The target was a DUF3108 domain-containing protein from Gammaproteobacteria.

Target sequence: MKIIFLLLLGFSLSGNAFKSFEAEFTFSHHEFGNFKMTRKFIVDGSTAQSSFKLRPLLIFEYSQKSKLNISDSEVTSIRTEVKNNIPGVNPSFFAVDFSDTEVVSEELGFNITKQNKILDQLGSDLQMRLNIKNNIARFSFDVIDNDKGNVITRTYAVEGRERIKTSFGEFNCVKVSATADTASKIIYYLAPELDYLVIKSLVELKNGKINTLKINKKPKFLEG

Starting minibinder sequence: MSVKEMFEALEKFDDEDGKKVAKALKKLLAEDPDKDEKKEAKKAIKMLKKPNALPDLLGMVLYVPLSPLALQLGQGDDDDIEDLYDEFMRRRRQ

All structures and binding changes came from a model's prediction of each variant's interface, not from measurement.

Bearing the L57K and E82D mutations, the binder was predicted to bind far less strongly than the starting baseline. Binder Leu57 had packed against target Leu57, and binder Glu82 had hydrogen-bonded to target His30. A charge in that nonpolar contact or a shorter acid could have been responsible, but the complex could not be modelled reliably.

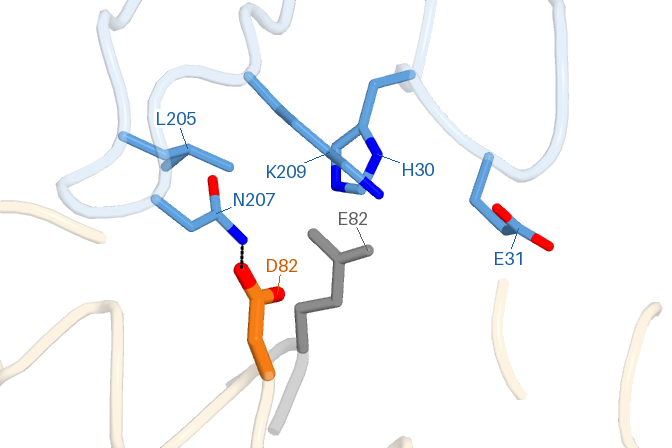
E82D near target His30 and Lys209, with the old side chain gray, the new one orange and target residues blue. Here and below, any dashes link polar atoms that lie close in one sampled model; the description keeps to bonds found in a majority of the models.

Under L10E and L57N, the predicted interface became much weaker, and the binder's placement was uncertain. Binder Leu10 had only grazed target Pro87 and Gly88. As in the previous design, a polar residue replaced binder Leu57, suggesting a need for hydrophobicity there, although neither design isolated that mutation.

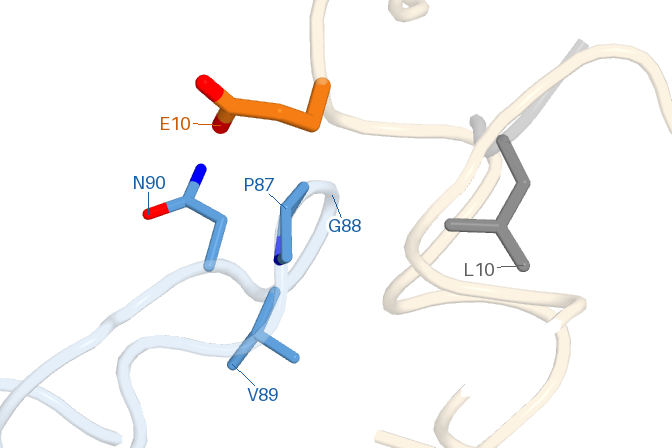
L10E, overlaid on the baseline pose, near target Pro87 and Gly88.

Grafting A24V and D77G onto the baseline greatly loosened its predicted grip, leaving no dependable binding mode. Binder Ala24 had rested on target Ile59, while binder Asp77 lay in a loop with marginal target contact. Valine may have crowded the former site, or glycine may have made the loop too flexible.

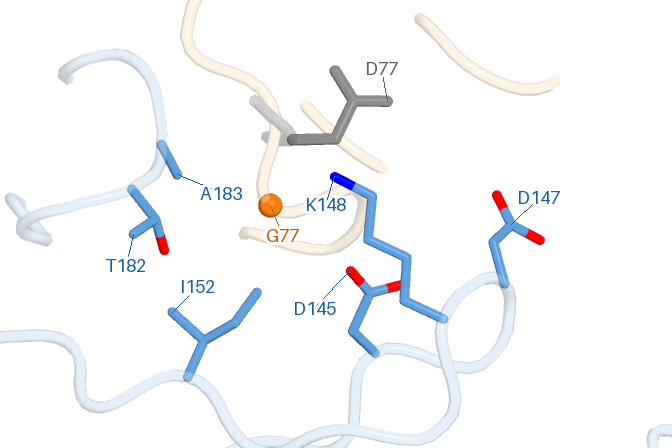
D77G near target Lys148 and Thr182.

Once F13G and G74S were made, the binder was expected to grip far more loosely than the baseline. Its Phe13 had covered target Pro87 and Gly88, and its Gly74 backbone had hydrogen-bonded to target Arg154. No trustworthy pose emerged, perhaps because the aromatic ring was gone or because serine restricted a loop shape available to glycine.

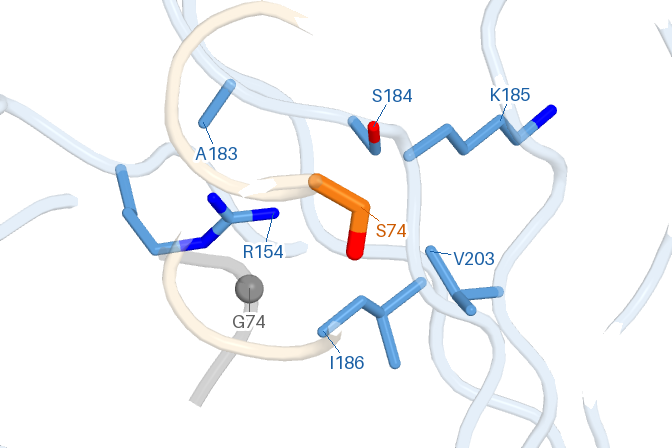
G74S, overlaid on the baseline pose, near target Arg154 and Ser184.

Bearing L25V and D77E, the binder bound much less strongly in the prediction and could not be placed with confidence. Its Leu25, in helix 2, had contacted target Ile59. Valine's shorter reach and lower helix propensity offered one explanation, though the longer acid at binder position 77 could also have contributed.

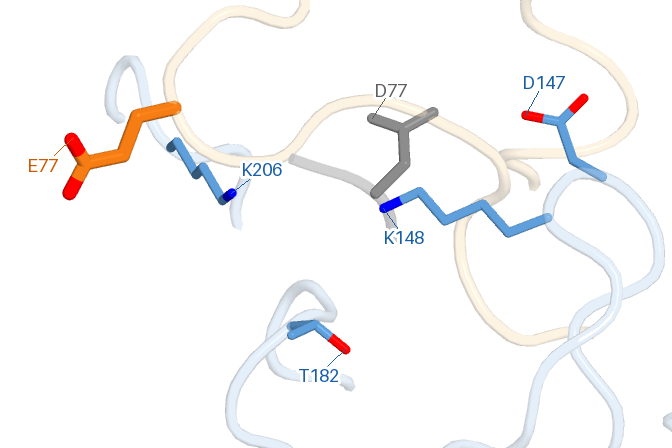
D77E, overlaid on the baseline pose, near target Lys148 and Lys206.

Under V61L and D78Y, the modelled interface became far weaker. Binder Val61, in helix 4, had touched target Pro56, Leu57, Phe60 and Ile86; leucine kept only Leu57 and Phe60. Binder Tyr78 newly reached target Val203 and Leu205, but binder Val64 and Leu69 both left target Phe27, suggesting that helix 4 had been unsettled.

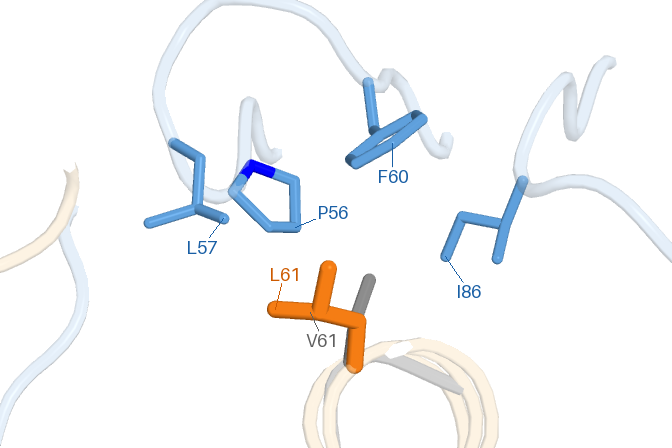
V61L among target Pro56, Leu57, Phe60 and Ile86.

Adding Q72Y and G74A to the baseline sharply loosened its computed grip. Binder Gln72 had hydrogen-bonded to target Arg39 and Tyr188, and binder Gly74 to target Arg154. Extra bulk may have disrupted these polar contacts, but the new arrangement was too uncertain to tell.

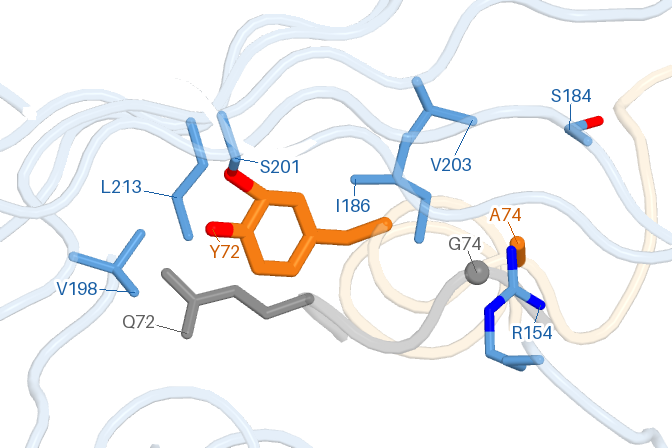
Q72Y and G74A near target Arg154, Ile186 and Leu213.

With L71M and G74A in place, the binder was predicted to hold far more loosely than the baseline, in no well-defined orientation. Its Leu71 had packed against target Phe52 and Tyr62, where flexible methionine might have fitted less well. Alternatively, the loss of binder Gly74, common to this design and two earlier ones, may have been decisive.

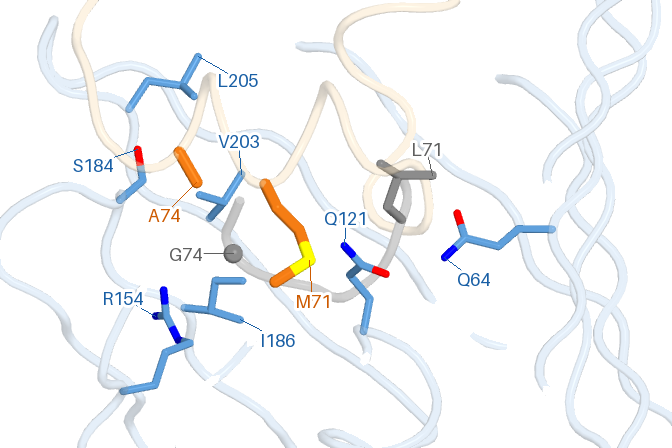
L71M and G74A, overlaid on the baseline pose, near target Gln121 and Arg154.

Carrying V3R and E82W, the binder was expected to bind much less strongly, and its pose was unresolved. Binder Val3 had merely brushed target Asp147. Replacing binder Glu82 with a bulky ring removed the carboxylate near target His30, a plausible but unproven cause.

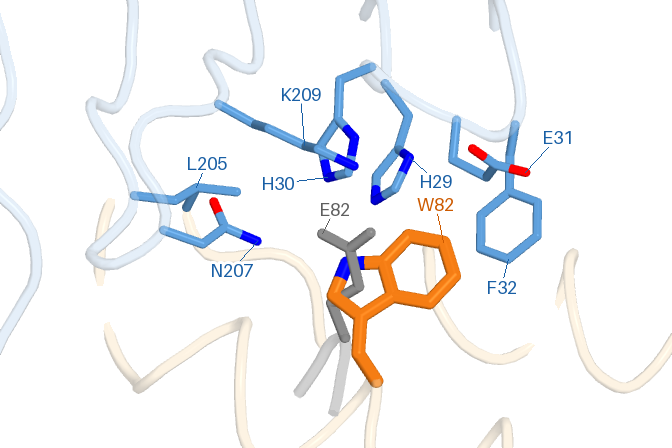
E82W near target His30, Leu205 and Lys209.

Under L28E and E40N, the predicted interface became far stronger, and this design became the baseline. Binder Glu40 had scarcely reached target Leu57, whereas Asn40 hydrogen-bonded to the backbone of target Asn34. Binder Glu28 kept leucine's contact with target Leu58 and added Ile59. An amide can donate a hydrogen bond, unlike a carboxylate, and glutamate's methylene groups can still pack, so either mutation may have helped.

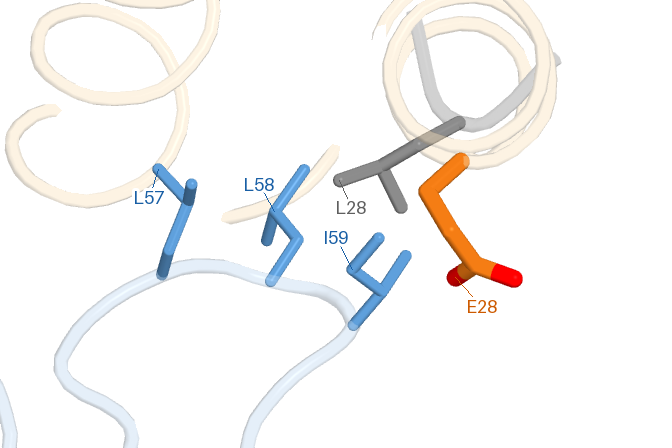
L28E beside target Leu57, Leu58 and Ile59.

Grafting L25Y and N40R onto this baseline greatly loosened its modelled grip and gave no credible complex. Binder Leu25 had lain against target Leu57 and Ile59, and binder Asn40 had bonded to the target backbone. Both replacements were larger and may not have fitted these close contacts.

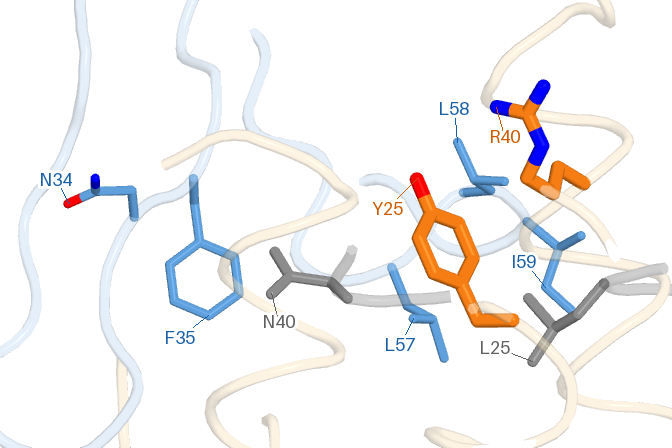
L25Y and N40R, overlaid on the baseline pose, near target Asn34 and Ile59.

Once A41L and P68F were made, the binder was predicted to grip more tightly than the baseline, and both were retained. Binder position 41 switched from target Leu58 to Leu57. Binder Pro68 had touched target Val203 and Leu205, whereas Phe68 lay among target Phe27, Met37, Phe52, Leu54 and Leu213. The ring plausibly suited these hydrophobic strands, and removing proline may have steadied helix 4, although binder Leu41 could have shared the credit.

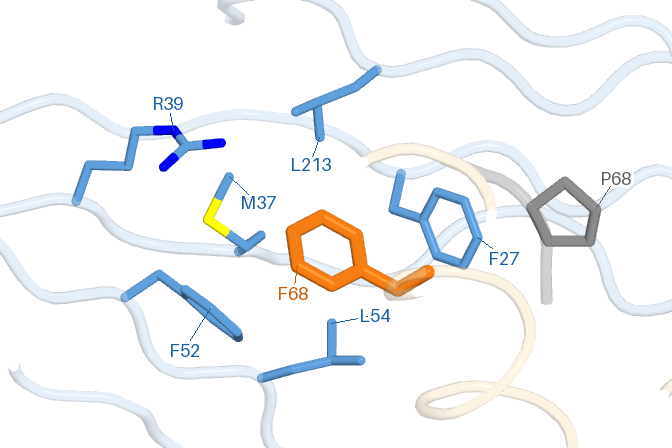
P68F, with the old binder overlaid on the new pose, among target Phe27, Met37 and Phe52.

Bearing F68A and Q72D, the binder bound with about the same predicted strength, so the baseline stood. Binder Ala68 retained only target Phe27. However, binder Asp72 formed a salt bridge with target Arg39, which glutamine now only skirted, while also approaching the like-charged target Asp125. The bridge may have offset lost packing, or the ring may have been dispensable.

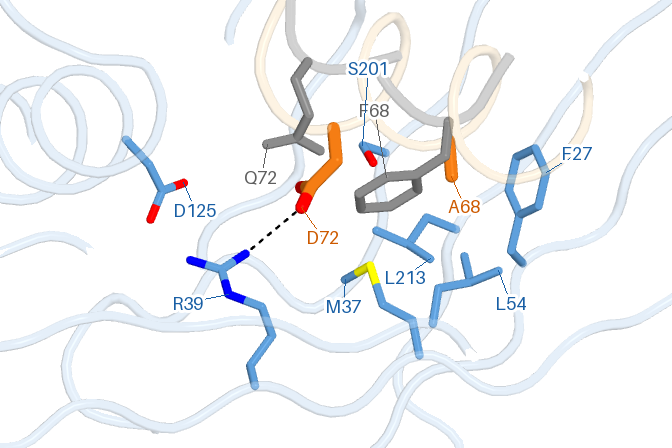
Q72D and F68A near target Phe27, Arg39 and Asp125.

Under L41W and E82L, the computed interface became much weaker. Binder Trp41 largely lost leucine's packing against target Leu57, and binder Leu82 still touched target Leu205 but gave up the hydrogen bond to His30. An oversized ring, the missing polar contact or both could have explained the decline.

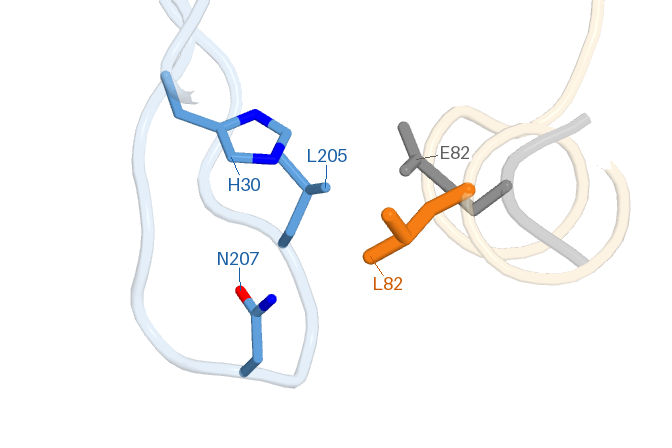
E82L near target His30, Leu205 and Asn207.

Introducing P65V and L84N into the baseline improved its predicted grip, and both were carried forward. Binder Pro65 had contacted target Leu54 and Tyr62; valine contacted Tyr62 and Ile86. Binder position 84 made no persistent target contact before or after. Replacing a helical proline while staying nonpolar seemed the likelier benefit, though it was not tested alone.

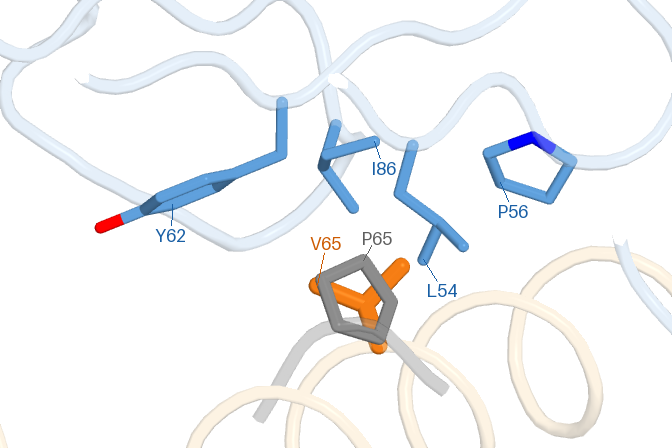
P65V among target Leu54, Tyr62 and Ile86.

After Q72E and Q75R, the binder was expected to grip about as tightly as the baseline, and neither was kept. Binder Glu72 formed a salt bridge with target Arg39, and binder Arg75 exchanged hydrogen bonds to target Gln121 and Ile144 for bridges to Asp145 and Asp147. Repulsion from target Asp125 and loss of the bond between binder Gly74 and target Arg154 may have cancelled these gains.

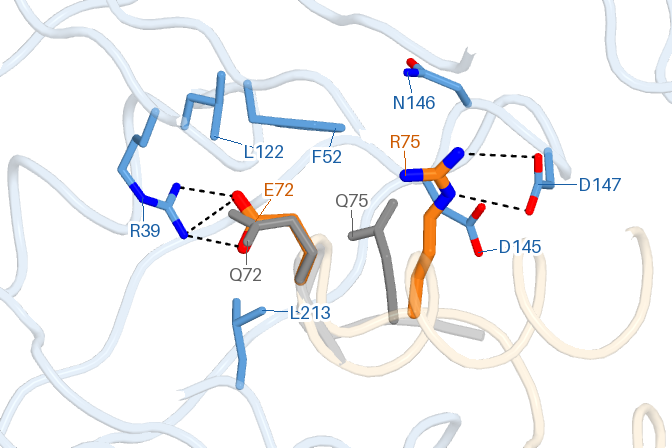
Q75R and Q72E near target Arg39, Asp145 and Asp147.

Bearing E37M and F68W, the binder was predicted to bind less strongly than the baseline. Binder Trp68 touched the same residues as phenylalanine, while binder Met37 gained target Phe35. Binder positions 34 and 37 both lost salt bridges to target Lys36, which may have outweighed the added packing, though tryptophan's bulk could also have mattered.

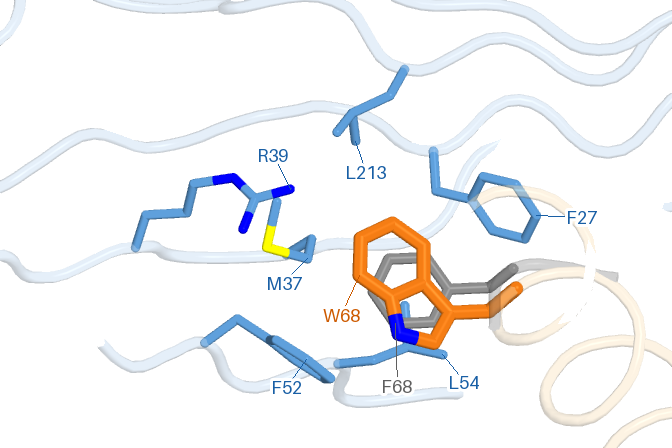
F68W among target Phe27, Met37, Phe52 and Leu54.

The best design combined L28E, E40N, A41L, P65V, P68F and L84N. Its interface was modelled with confidence and predicted to be far stronger than the starting one.

Final sequence: MSVKEMFEALEKFDDEDGKKVAKALKKELAEDPDKDEKKNLKKAIKMLKKPNALPDLLGMVLYVVLSFLALQLGQGDDDDIEDNYDEFMRRRRQ

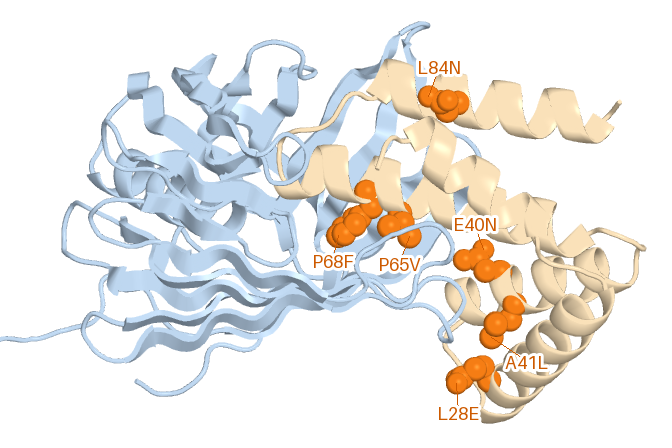
The final complex, with the target pale blue, the binder pale orange and side chains differing from the start as orange spheres.

Overall, the predictions favored a hydrophobic binder helix 4, with Val64, Val65, Phe68, Leu69 and Leu71 against the target's strands, and designs without prolines at 65 and 68. The target loop from Pro56 to Phe60 was best served by small or medium nonpolar binder residues: Ala24, Leu25, Leu41, Leu57 and Val61. Around this core, the favored binder placed Glu28 beside that loop, Asn40 at the backbone of target Asn34, acids near target Lys36, Gly74 by target Arg154, and Glu82 near target His30 or Lys209.

Because mutations came in pairs, individual preferences remained inferences. The predictions disfavored binders with polar residues at 57, larger ones at 24 or 61, tryptophan at 41, or replacements of Leu25, Gly74 or Glu82, while designs with new salt bridges from 72 or 75 brought no net gain.